User: The target is a Bacteroidota response regulator transcription factor: MSDTPRASGLRILIVEDHDDFRHRLSALLSSYPEFSVRAVSDAQSALRAFEVGMHEVVIMDINLQPATGQGSSSFESMNGIACTRAIKQKHPEVQVLICTVHEDEERIFEALKAGASGYILKRAPLPELIEAIRQVHRGESPMTGTIARKVVSSFQAKPLQCGEKLTTQEQKVLDLLAEGLKAREIAEKLFISITTVRSHVRGIYEKLQVQNRVEMLKKTGRVR
The starting minibinder is: MSEEEELLRERRGFLRGYRRSLRYYYRSGRATPEILEFLERIRKGVLLYLRRSLREARRRAAAQ
Where do they meet?

Model: The binder's first helix lies against target Val152 and Phe155. Its second runs across target Phe109, Leu112, Pro142 and the helix around Ala148. Every structure and binding effect here is a computed prediction, not a measurement.

User: True or false: Tyr18→Trp + Arg23→Glu + Phe38→Tyr + Leu39→Phe would cost the binder some binding.

Model: False; it gains predicted binding and becomes the current lead. Phe39 packs against target Phe155, which leucine only grazed, and Trp18 keeps that contact. Tyr38 retains target Phe109, Leu112 and Lys113 but loses Leu160, while position 23 stays unengaged. Fuller aromatic packing may outweigh several lost first-helix contacts, though no swap is isolated.

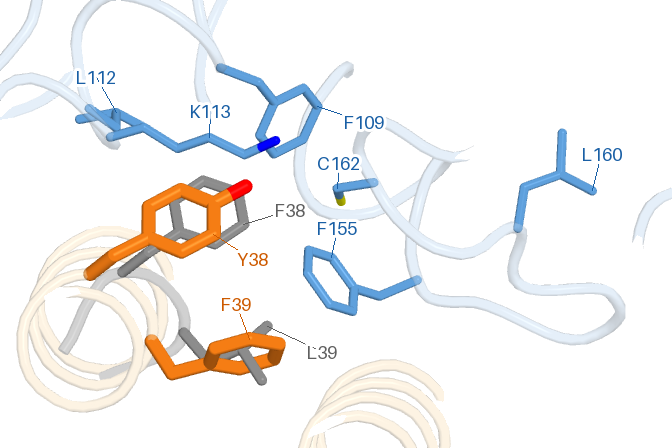
Phe38→Tyr and Leu39→Phe near target Phe109, Leu112 and Phe155, with old side chains gray, new ones orange and target residues blue. Only one of the repeated predictions is pictured each time, with dashes for its possible hydrogen bonds; the text follows the consensus of the predictions, so the two can differ.

User: Is Gly45→Asp + Tyr49→Leu favourable?

Model: No, predicted binding falls sharply, with no reliable pose. Gly45 sits close to target Ser141 and Met143, where a charged side chain may not fit. Leucine may also cover less of target Gly145, Ala148 and Arg149 than Tyr49 does.

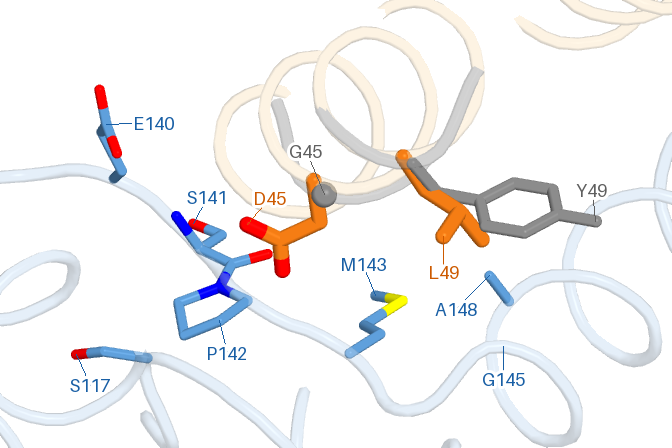
Gly45→Asp and Tyr49→Leu overlaid on the earlier pose, near target Ser141, Met143 and Ala148.

User: Would Phe14→Tyr + Arg41→Asn + Lys44→Ala + Tyr49→Pro hurt the binder's grip?

Model: Yes, severely in the model, which cannot place it confidently. In the lead, Phe14 packs on target Val152 and Phe155, Arg41 hydrogen-bonds to the backbone of target Leu112 and Ala116, and Lys44 to that of Gly139. Shorter side chains probably cannot reach, and proline may distort the second helix.

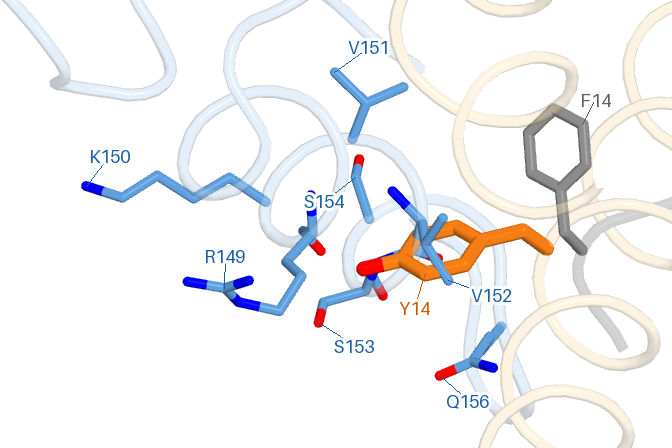
Phe14→Tyr overlaid on the earlier pose, near target Val151 and Val152.

User: Which way does binding move with Phe14→Trp + Tyr38→Phe?

Model: Steeply downward, by prediction. Both positions keep their packing partners, Trp14 adds a hydrogen bond to target Val151's backbone, and binder Glu10 meets target Val152. The contacts don't explain the loss, though a shifted pose suggests the bigger ring may fit awkwardly.

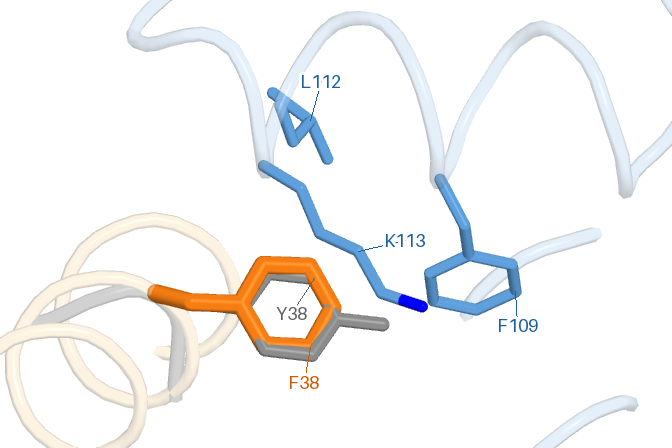
Tyr38→Phe beside target Phe109, Leu112 and Lys113, with the old binder overlaid on the new pose.

User: How does Gly17→Trp + Ser21→Leu stack up against the current lead?

Model: Far behind in predicted binding, with no dependable pose. Gly17 brushes target Phe155 and Pro159, and Ser21 packs on Phe155. Larger side chains here plausibly push the first helix away.

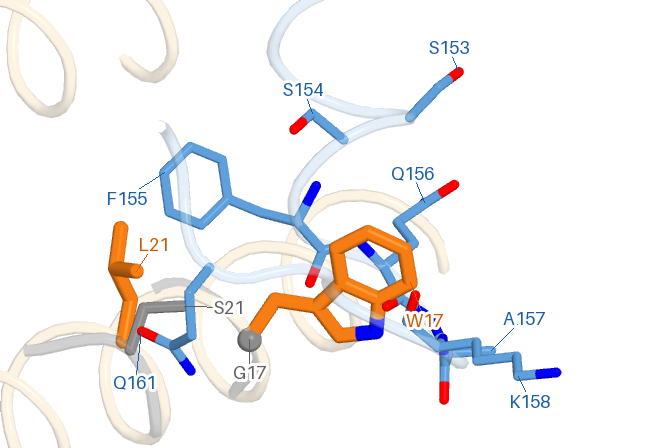
Gly17→Trp and Ser21→Leu overlaid on the earlier pose, near target Phe155 and Gln156.

User: Predict the consequence of Trp18→Tyr + Leu50→Phe for target engagement.

Model: Probably stronger engagement, making this the current lead. Leu50 had no stable contact, whereas Phe50 packs on target Val152. Position 18 stays on target Phe155, and binder Tyr24 loses target Gln161. The added hydrophobic contact is a plausible cause, although the swaps come together.

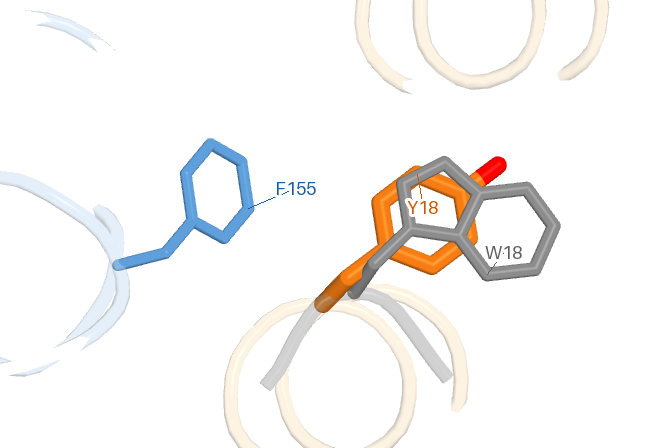
Trp18→Tyr beside target Phe155.

User: True or false: Gly13→Leu + Ser28→Pro + Leu48→Arg would cost binding.

Model: True, the predicted loss is large, and the pose moves. Leu13 packs on target Gln156, which glycine only skimmed. Arg48 trades packing on target Pro142 for a salt bridge to Glu140, perhaps a poor exchange. Pro28 makes no steady contact, like the serine before it, but could disturb the helix.

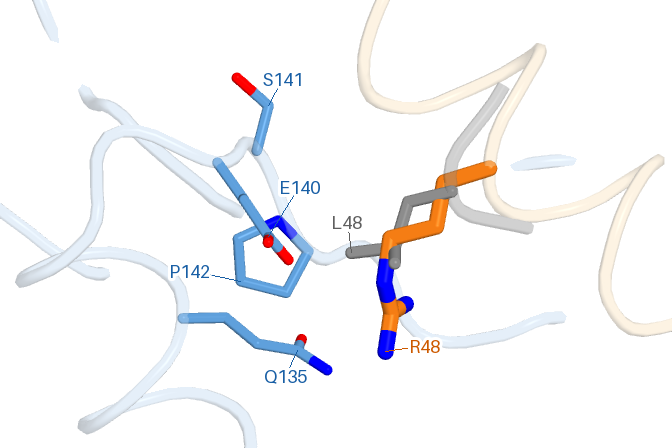
Leu48→Arg near target Glu140 and Pro142.

User: Is Tyr18→Trp + Tyr25→Met a favourable change?

Model: No, it is predicted to be unfavourable. Position 18 still meets target Phe155, and the previously unengaged position 25 just grazes target Leu160 and Gln161. The pose shifts, but these contacts offer no clear reason.

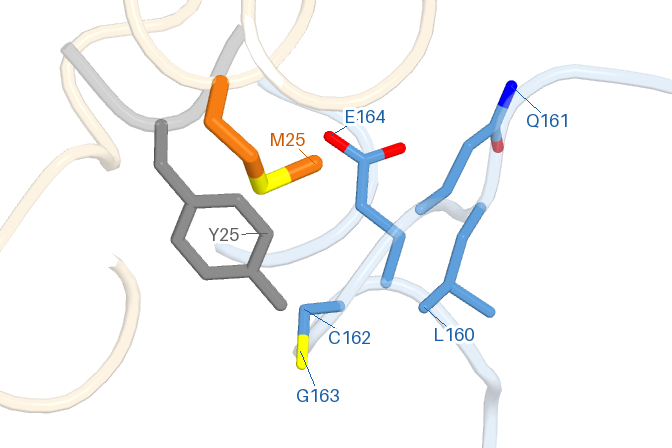
Tyr25→Met near target Leu160 and Gln161.

User: Would Tyr25→Trp + Phe39→Val + Arg41→Tyr hurt the grip?

Model: Yes, predicted binding drops heavily, and no trustworthy pose emerges. Valine may be too short to reach target Phe155, and tyrosine is unlikely to reproduce Arg41's backbone hydrogen bonds. Tyr25 has no steady contact to lose.

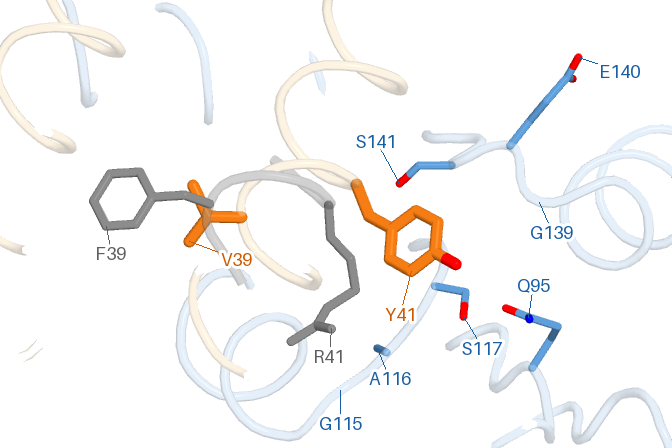
Arg41→Tyr and Phe39→Val, with target Gly115, Ala116 and Ser117 drawn.

User: What direction does binding take with Tyr18→Trp + Tyr24→His + Tyr26→Ile?

Model: Upward in the prediction, so this becomes the current lead. Trp18 packs on target Phe155 as tyrosine did, position 24 gives up a faint contact with target Glu164, and position 26 remains unengaged. The pose shifts, and no new contact accounts for the gain.

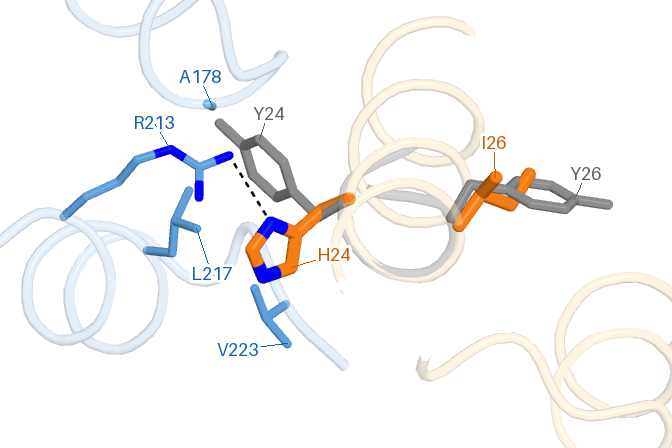
Tyr24→His and Tyr26→Ile near target Arg213, Leu217 and Val223, with the old binder overlaid on the new pose.

User: How does Arg27→Asn + Tyr38→Phe + Arg41→Ile compare with the current lead?

Model: Roughly level in predicted binding, so the lead stays. Ile41 packs on target Ser117 in place of arginine's backbone hydrogen bonds, and binder Ile42 gains target Val151. Phe38 keeps the same partners, and position 27 stays unengaged. New packing may offset the lost bonds.

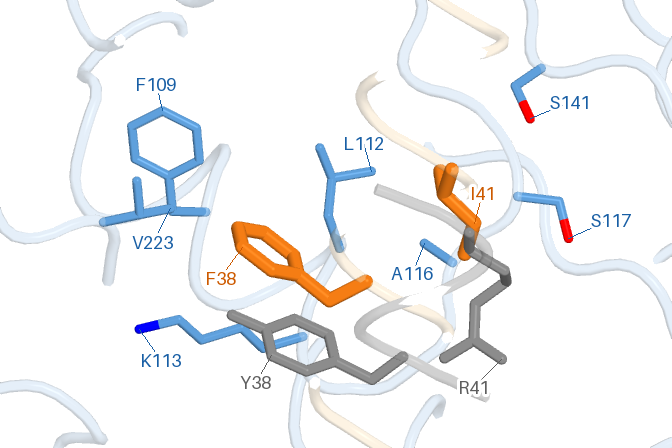
Arg41→Ile and Tyr38→Phe near target Phe109, Leu112 and Ser117.

User: What do you predict for Glu23→Leu + Tyr25→Lys?

Model: Probably no change in engagement, and neither swap is kept. Position 23 remains free, and position 25 loses only glancing contacts with target Lys113 and Arg224, so both seem peripheral. Binder His24 picks up target Asp175 and Arg222 without evident benefit.

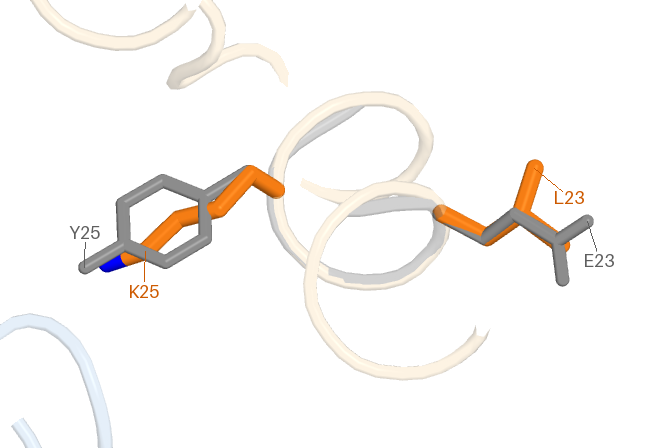
Tyr25→Lys and Glu23→Leu, with the old binder overlaid on the new pose and no target residue close enough to draw.

User: True or false: Trp18→Tyr + Tyr38→Phe would cost binding.

Model: True, predicted binding is lost. Both smaller rings keep their partners, target Phe155 for position 18 and Phe109, Leu112 and Lys113 for position 38. The pose shifts and binder Ile42 gains target Val151, leaving the decline unexplained.

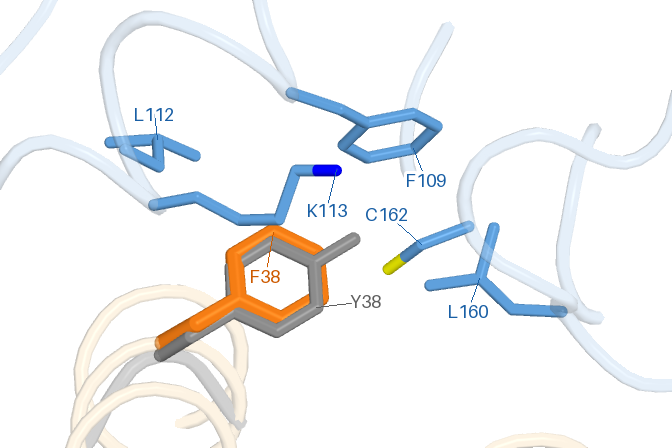
Tyr38→Phe near target Phe109, Leu112 and Lys113, with the old binder overlaid on the new pose.

User: Is Gly13→Asn + Tyr25→Met + Tyr38→Phe favourable?

Model: No, the model finds it unfavourable. Asn13 skims target Phe155 and Gln156 as glycine did, Met25 loses tyrosine's faint contacts, and Phe38 keeps its partners. The pose moves and binder Glu10 loses a backbone hydrogen bond with target Gln156, which may contribute.

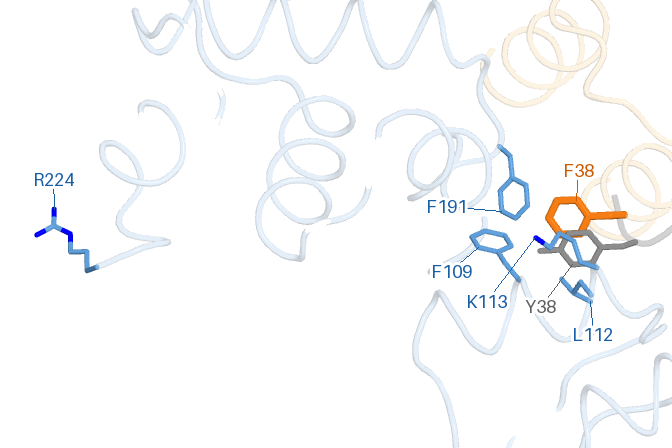
Tyr38→Phe beside target Phe109, Leu112 and Lys113.

User: Would Arg41→Leu + Lys44→Thr + Tyr49→Ser hurt the grip?

Model: Yes, predicted binding weakens greatly, without a credible pose. Gone are the side chains that bond to the backbone of target Leu112, Ala116 and Gly139, along with the ring that covers Gly145 and Ala148 and hydrogen-bonds to Arg149. Since isoleucine was tolerated at 41, positions 44 and 49 are the likelier causes.

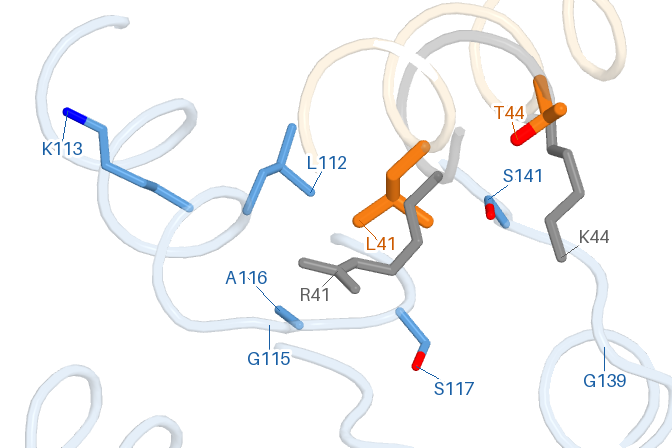
Arg41→Leu and Lys44→Thr near target Leu112, Ala116 and Gly139.

User: Which design comes out best overall?

Model: The one carrying Tyr18→Trp + Arg23→Glu + Tyr24→His + Tyr26→Ile + Phe38→Tyr + Leu39→Phe + Leu50→Phe. It has a confidently modelled interface and far better predicted binding than the start.

Its sequence is: MSEEEELLRERRGFLRGWRRSLEHYIRSGRATPEILEYFERIRKGVLLYFRRSLREARRRAAAQ

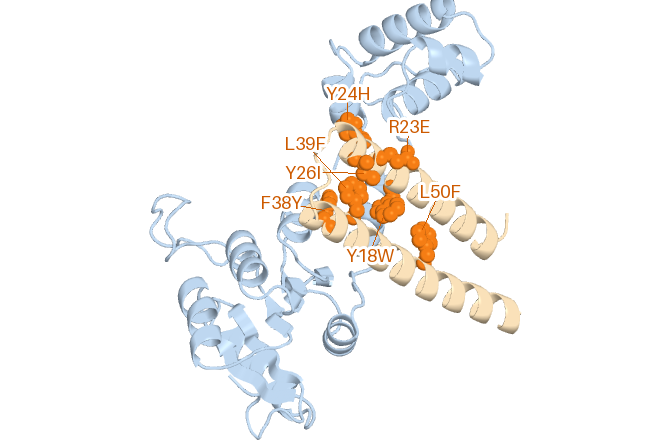
The whole final complex, with the target pale blue, the binder pale orange and side chains that differ from the start as orange spheres.

User: What does this target want from a binder?

Model: The predictions favour hydrophobic, largely aromatic cover for target Phe155 and Val152. Binder Phe14, Trp18, Phe39 and Ile42 surround Phe155, while Phe14, Val46 and Phe50 meet Val152. Tyrosine also appears in a lead at 18.

They favour Tyr38 against target Phe109, Leu112 and Lys113, where no variant reverting to phenylalanine improves. They also favour Leu48 on target Pro142 and Tyr49 across Gly145, Ala148 and Arg149. Long polar Arg41 and Lys44 suit the target's loop backbone, though isoleucine can serve at 41, and Glu10 forms a salt bridge with target Arg149.

Swaps always come in groups, so the warnings are inferences: avoid enlarging Phe14 or the small residues at binder positions 13, 17, 21 and 45, shrinking Phe39, Lys44 or Tyr49, and putting proline in either helix.